# Changes at the interface between a minibinder and a JAB domain-containing protein

## The starting design

The starting design was a 66-residue minibinder modelled against a JAB domain-containing protein from a Gemmataceae bacterium.

Target: MSLLDDQIIRSSLLQAWAESKPGTFEAHEEGGFILRDTDGALRVERWPRGGQNEIFVPLHPGGKRGDATIVATFHTHPNVGPDFQQEPSLTDIRAVRDDAELSHAEFEGEYVISHEQVYRIETDGRVRTIGETKTVLKID

Starting binder: VSEERKLAILAGFSDEELDELEEWFEKNPPMRVYPPDAPANGSLMTRKEFKRLVARIRREREEARQ

The predicted pose of the binder on its target:
Amino acid sequence: MSLLDDQIIRSSLLQAWAESKPGTFEAHEEGGFILRDTDGALRVERWPRGGQNEIFVPLHPGGKRGDATIVATFHTHPNVGPDFQQEPSLTDIRAVRDDAELSHAEFEGEYVISHEQVYRIETDGRVRTIGETKTVLKID
Amino acid sequence: VSEERKLAILAGFSDEELDELEEWFEKNPPMRVYPPDAPANGSLMTRKEFKRLVARIRREREEARQ
């Protein structure tokens, strides 16, 4: 069962996508932690608004936020045009693969939401295409 | 990441957006910033550094209005 089958997670990711103002001149990156609480409940903790190509990420020692375990991260690629890559960048891949605070077994990787596809950066740095964004996020 | 690069990043935020980001730095100091050419673990930005850079940006914006 995928984390993106959870309605709370899917709704939060869709909200982050909308907040990033995709395809507009005001587009900016949004992101967050996907957390599992000690009772097993899933939730999203958002990061601050990013820039056009920049993300600010809070420190997360031990792979945790408070007592919740980070099971994944995500961010959006809302820009369009020839200067903008929809797939995860090498910087995105390295941030996932090489983060010592995300080396715990429960961490599944980072989802990257773009206009057409949702990708996942796996913990070893491989990139998978999860599916079409409208299908994955249930956009009608 | 150089101080000039960090200034360029923050200069892309409005005054209101910088206020919101300051609230984040109050709750989560320090934070890592990941521009396209960042090192693997991003570049650290402390609350003190953030406030200093924002104060500079706001002074320059005020001077431009005169």

The binder's first strand ran alongside a target strand, with backbone hydrogen bonds from binder R32 and Y34 to target V57 and I55, respectively. Binder I9, F13, L21, F25, M31, V33 and M45 gathered around target F56. The second helix lay across target R46 to R49, and the loop following the first strand reached target N53, T91 and D98.

All structures were computed, and effects on binding were estimated from how the modelled interfaces scored, without measurement.

## The second helix and first strand

In round 1, L21E sharply decreased predicted affinity. The leucine, in the second helix, had rested against target P48 and F56, and the variant could not be placed reliably. Burying a carboxylate against these nonpolar rings was probably costly.

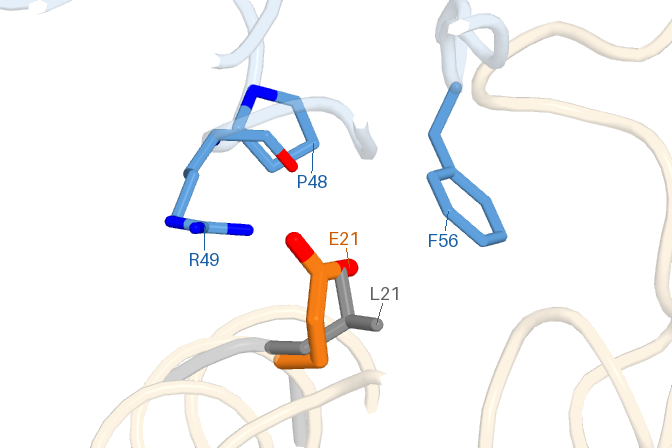
L21E overlaid on the earlier pose near target P48, R49 and F56, with the old side chain gray, the new one orange and target residues blue. These views use one predicted model apiece and draw its polar contacts as dashes; the text follows the consensus of the predictions, so the two can differ.

Round 2 introduced Y34L, and predicted affinity fell steeply. Besides pairing with target I55, this strand tyrosine had covered target V57 and A95. The variant's position was uncertain, but a shorter, branched leucine may have been unable to span that surface.

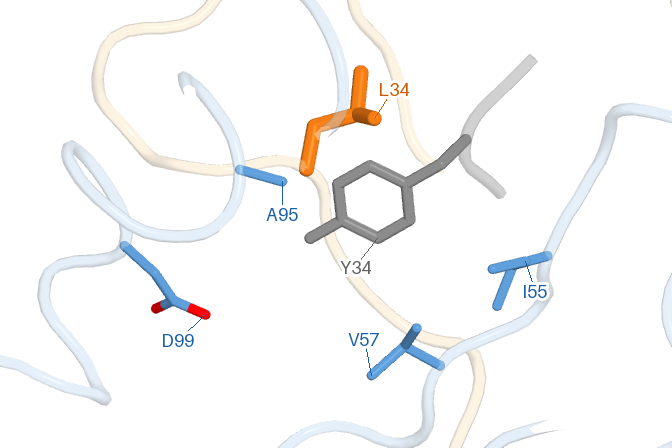
Y34L superimposed on the earlier pose, with target I55, V57, A95 and D99.

E17K, in round 3, also caused a large decrease in predicted affinity and left no dependable binding mode. The helical glutamate had formed a salt bridge with target R49. Replacing that attraction with a like charge was apparently more than the starting interface could absorb.

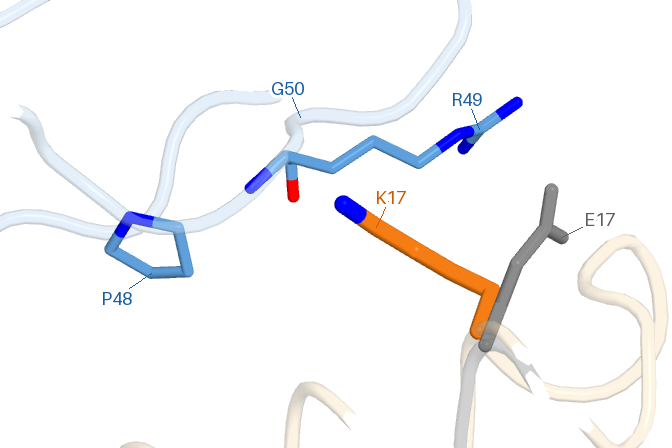
E17K set onto the earlier pose beside target P48, R49 and G50.

## The loop after the first strand

Predicted affinity decreased with A38M/A40L in round 4. Binder A38 had grazed target T91, and A40 had rested on target D98. Larger hydrophobic groups may have crowded this polar surface, although the docking was uncertain and neither change was tested alone.

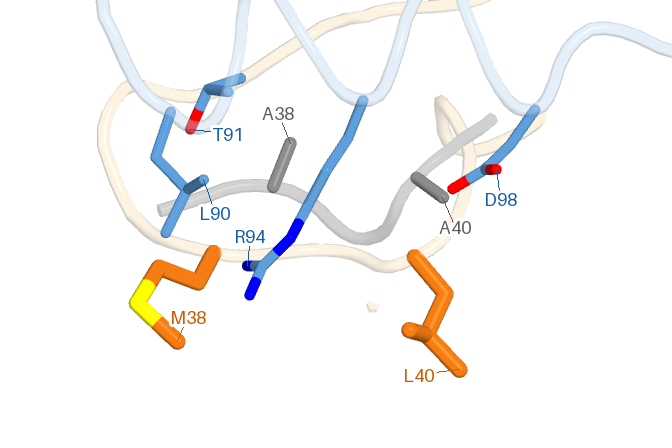
A38M/A40L near target L90, T91, R94 and D98.

In round 5, P36H increased predicted affinity and became the running best. The proline had contacted target N53 and, through its backbone, T91. Histidine formed hydrogen bonds to target E29 and D92 and a backbone pairing with N53. Unlike proline, it can donate hydrogen bonds from both ring and backbone, which plausibly suited this acidic pocket. Elsewhere, binder L10 reached target F56, while binder R32 lost touch with target L59.

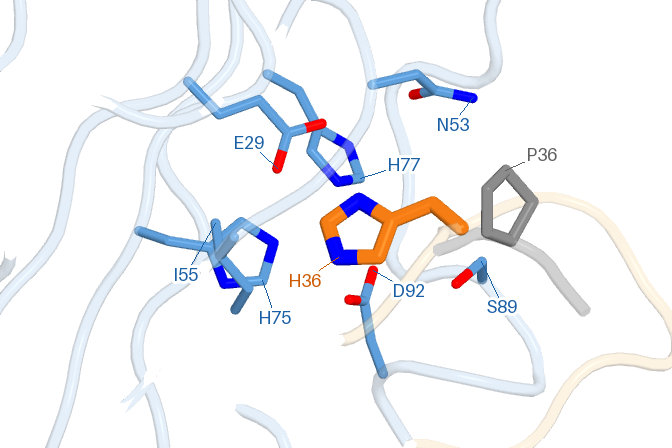
P36H among target E29, N53, H75, H77, S89 and D92.

## The target strand and the R49 loop

Round 6 combined E17R/R32Q, and predicted affinity dropped far below that of the running best. The changes removed the salt bridge to target R49 and altered the strand residue paired with target V57. Charge repulsion at R49 may have contributed, but no credible complex emerged and the two effects could not be separated.

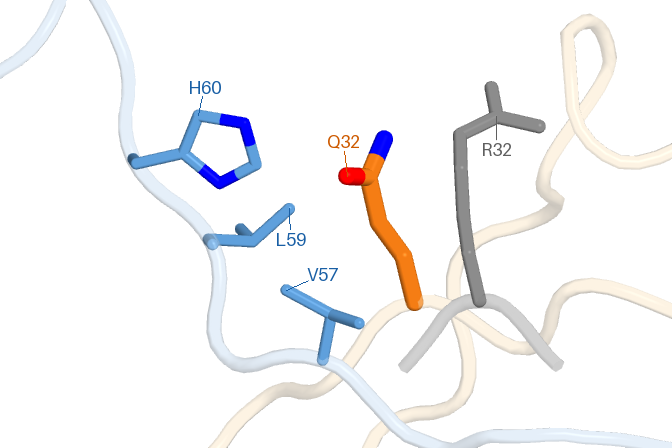
R32Q beside target V57, L59 and H60.

V33L/P35V increased predicted affinity in round 7, and both strand changes were carried forward. Binder L33 kept valine's contact with target F56. Where proline had only brushed the target, V35 lay against target E54 and made a backbone hydrogen bond to T91. Binder H36 settled against target E29 and H77, although binder L10 and F13 left F56. Valine's preference for strands may have helped, but neither change was isolated.

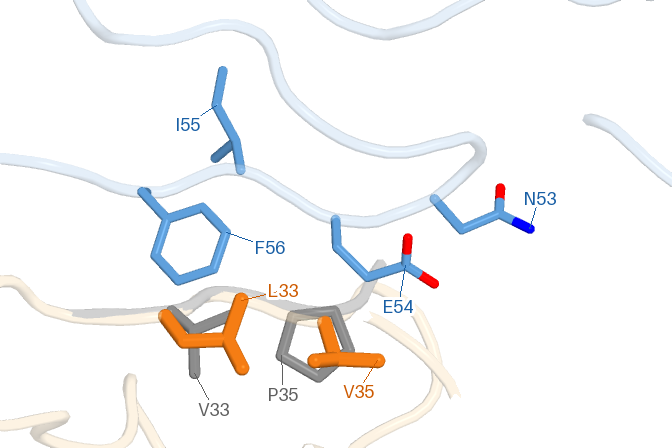
V33L/P35V along target N53, E54, I55 and F56.

Round 8 brought F13Y/E17K, which increased predicted affinity and gave a new running best. Binder F13, in the loop between the first two helices, had lain over target G50 and G51; tyrosine instead hydrogen-bonded to target E54. Binder K17 sat near the like charge of target R49 but bonded to the G50 backbone, while binder E20 took over the salt bridge. Binder L10 also returned to target F56. These compensations may explain why lysine was tolerated here and not in round 3, though its own contribution remained unknown.

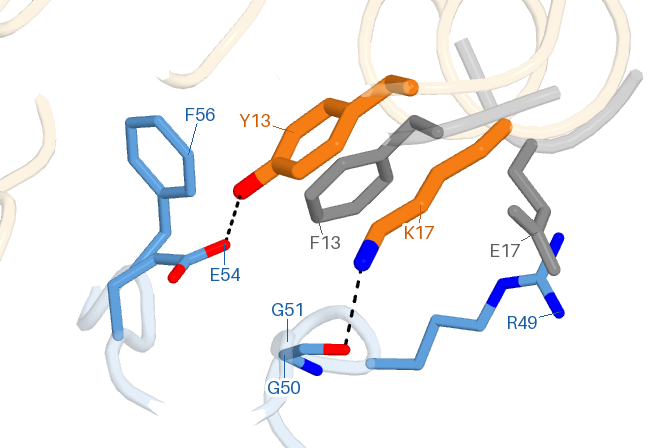
F13Y/E17K with target R49, G50, G51, E54 and F56.

With L10R/L21M in round 9, predicted affinity decreased greatly. Both helical leucines had touched target F56, and L21 had also met target P48. A charge at position 10 or a more flexible chain at 21 could have loosened this cluster, but the variant's placement was too doubtful to tell.

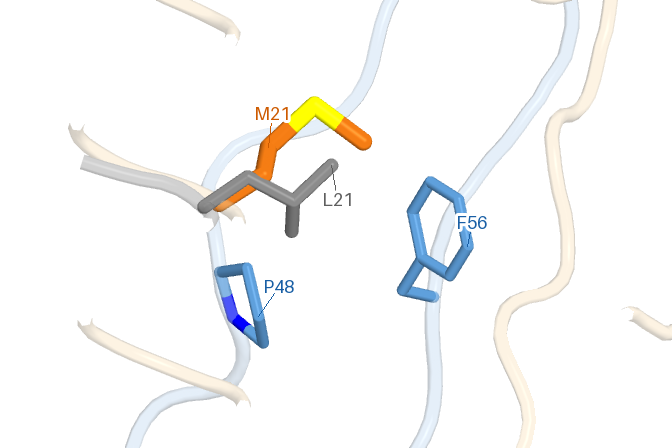
L21M overlaid on the earlier pose, facing target P48 and F56.

## The loops flanking the first strand

P29G raised predicted affinity in round 10 and was retained. Neither proline nor glycine at this binder loop position contacted the target consistently. Farther along, binder H36 regained the hydrogen bond to target E29 lost in round 8 and added one to target S89. A more flexible loop may have let the strand seat better, an indirect effect that the contacts could not establish.

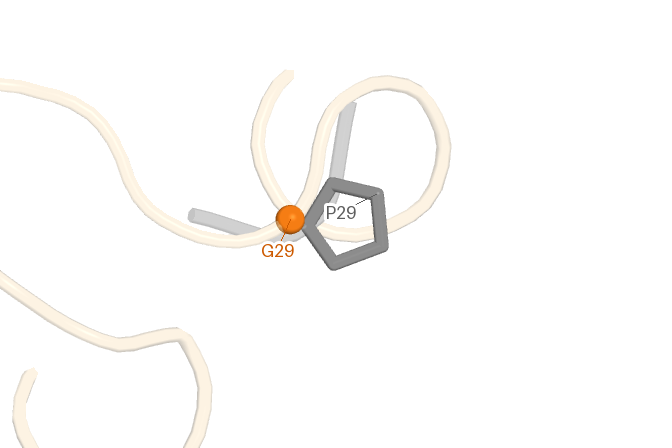
P29G, with no target residue near enough to be drawn.

In round 11, the reversion Y13F/H36P decreased predicted affinity. Binder F13 lacked the hydroxyl that had bonded to target E54. Binder P36 still touched target N53 but gave up histidine's hydrogen bonds, including those to target E29, S89 and D92. The result was consistent with these polar contacts mattering, without apportioning the loss.

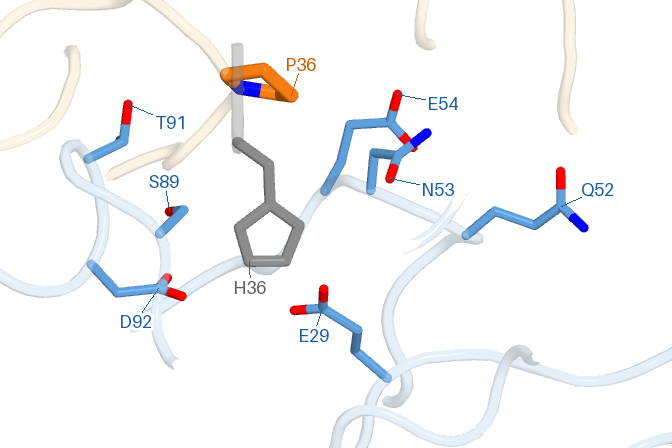
H36P near target E29, N53, S89, T91 and D92.

## The surface around target F56

Predicted affinity declined with R32I/L33W in round 12. Binder I32 preserved arginine's contacts with target V57 and L59, and W33 added target I55 to leucine's E54 and F56. However, binder L10 lost F56 and binder H36 lost target E29. The bulky indole may have displaced its neighbors, although it was not tested alone.

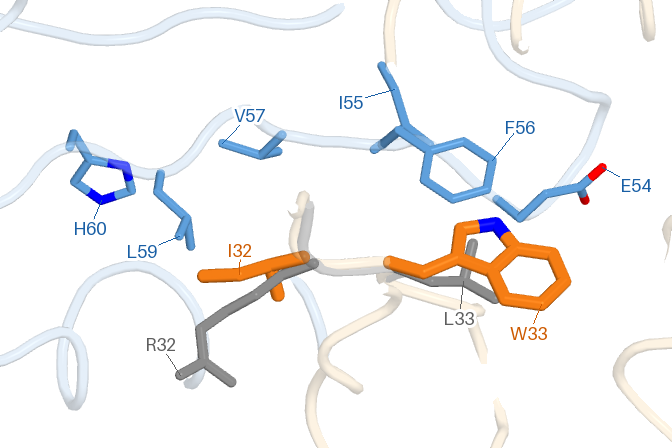
R32I/L33W along target E54 to V57, L59 and H60.

Round 13 tested L10S, which lowered predicted affinity. Leucine had reached from the first helix to target F56, whereas serine made no lasting contact. The small, polar side chain presumably left part of the ring uncovered.

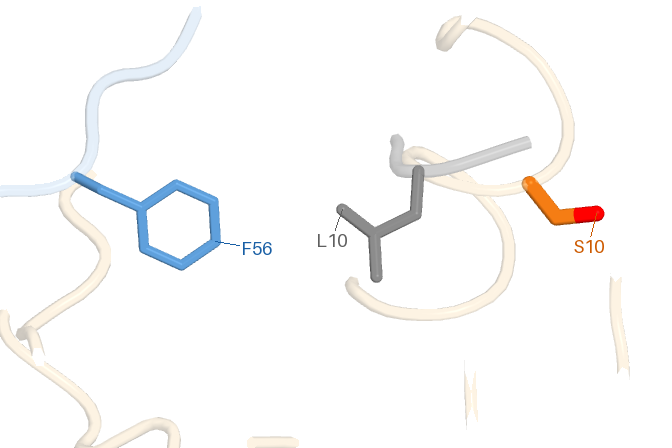
L10S opposite target F56.

A large decrease in predicted affinity followed F25V in round 14. The phenylalanine, in the second helix, had leaned on target F56, which valine did not reach. Binder Y13 moved against F56, but binder L10 lost it, and binder H36 lost its bond to target D92. Hydrophobicity without sufficient reach seemed inadequate here.

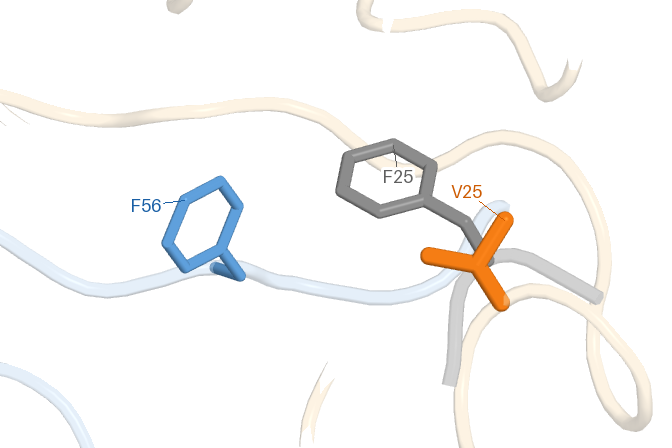
F25V facing target F56.

F25E/Y34H, in round 15, likewise decreased predicted affinity sharply. Binder H34 kept tyrosine's contacts with target I55, V57 and A95, whereas E25 no longer engaged target F56. Given round 14, the missing phenylalanine was the likelier cause, though a cost from histidine was not excluded.

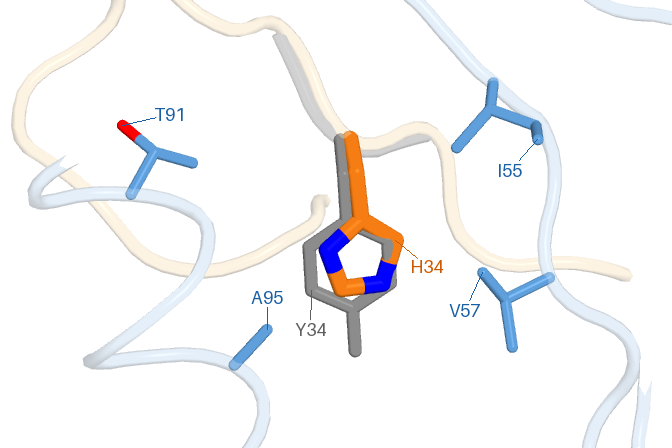
Y34H beside target I55, V57, T91 and A95.

In round 16, predicted affinity decreased with E16Q/L33F. Binder position 16, in the second helix, stayed clear of the target. Binder F33 touched target E54 and F56 as leucine had, but binder L10 again lost F56. As in round 12, this suggested crowding by an aromatic side chain at 33, without isolating it.

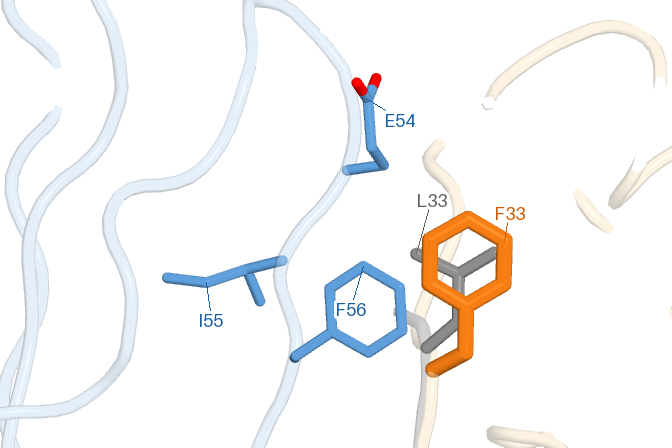
L33F against target E54, I55 and F56.

## The contacts at target R94 and F56

P39A left predicted affinity essentially unchanged in round 17 and was not kept. The loop proline had skimmed target R94, and with alanine the backbone hydrogen-bonded to it. A bond at this peripheral site may have offered little advantage over bonding to water.

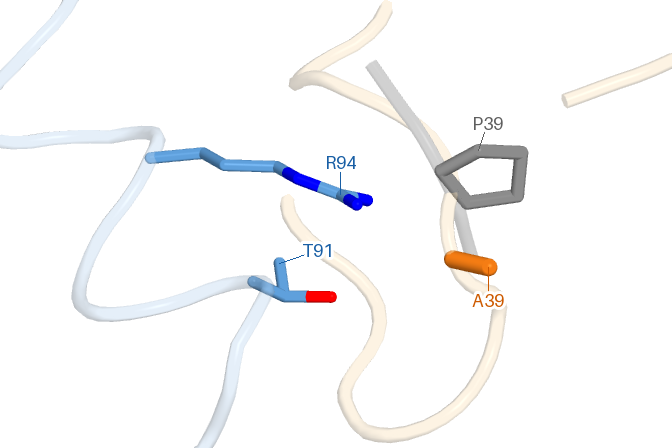
P39A near target T91 and R94.

In round 18, F25R produced a large drop in predicted affinity. Arginine made only glancing contact with target F56, and binder H36 again lost its bond to target D92. Although arginine can stack on aromatic rings, it did not replace phenylalanine here. All the substitutions at 25 pointed to a need for a large nonpolar group.

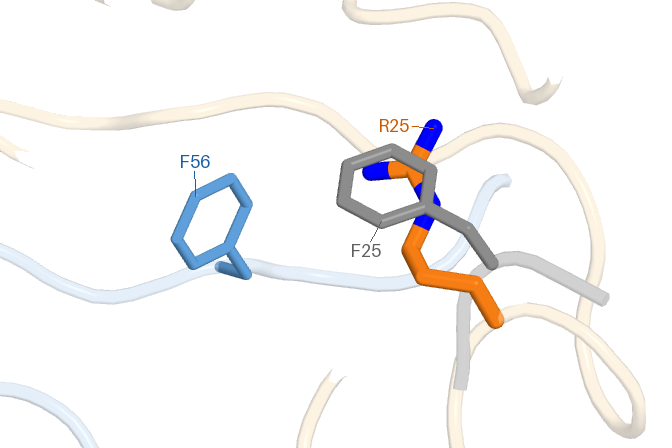
F25R next to target F56.

## The complete interface

The best design overall came from round 10 and carried F13Y/E17K/P29G/V33L/P35V/P36H. Its interface was modelled with confidence, and its predicted affinity was far above that of the starting design.

Final binder: VSEERKLAILAGYSDEKLDELEEWFEKNGPMRLYVHDAPANGSLMTRKEFKRLVARIRREREEARQ

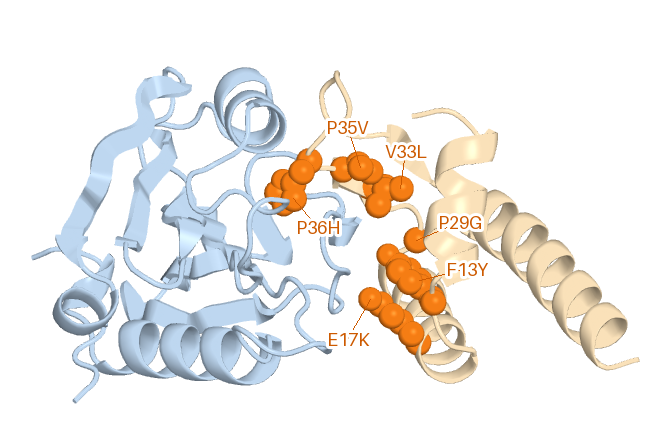
The final complex, with the target pale blue, the binder pale orange and side chains differing from the start shown as orange spheres.

The predictions favored a close-fitting nonpolar cluster around target F56, with phenylalanine at binder position 25 and leucines at 10, 21 and 33. This adjoined a binder strand paired with target I55 and V57, with Y34 covering target V57 and A95. Hydrogen-bond donors suited the acidic sites nearby: binder H36 at target E29, S89 and D92, and binder Y13 at target E54. Valine at binder 35 and glycine at 29 accompanied this arrangement. Target R49 had an acidic partner in every running best, first binder E17 and later E20.

The predictions disfavored small or charged residues in the F56 cluster, leucine at binder 34, and a positive charge at 17 without compensating contacts. On the weaker evidence of paired changes, they also argued against aromatic residues at 33 and bulky hydrophobic residues at 38 and 40.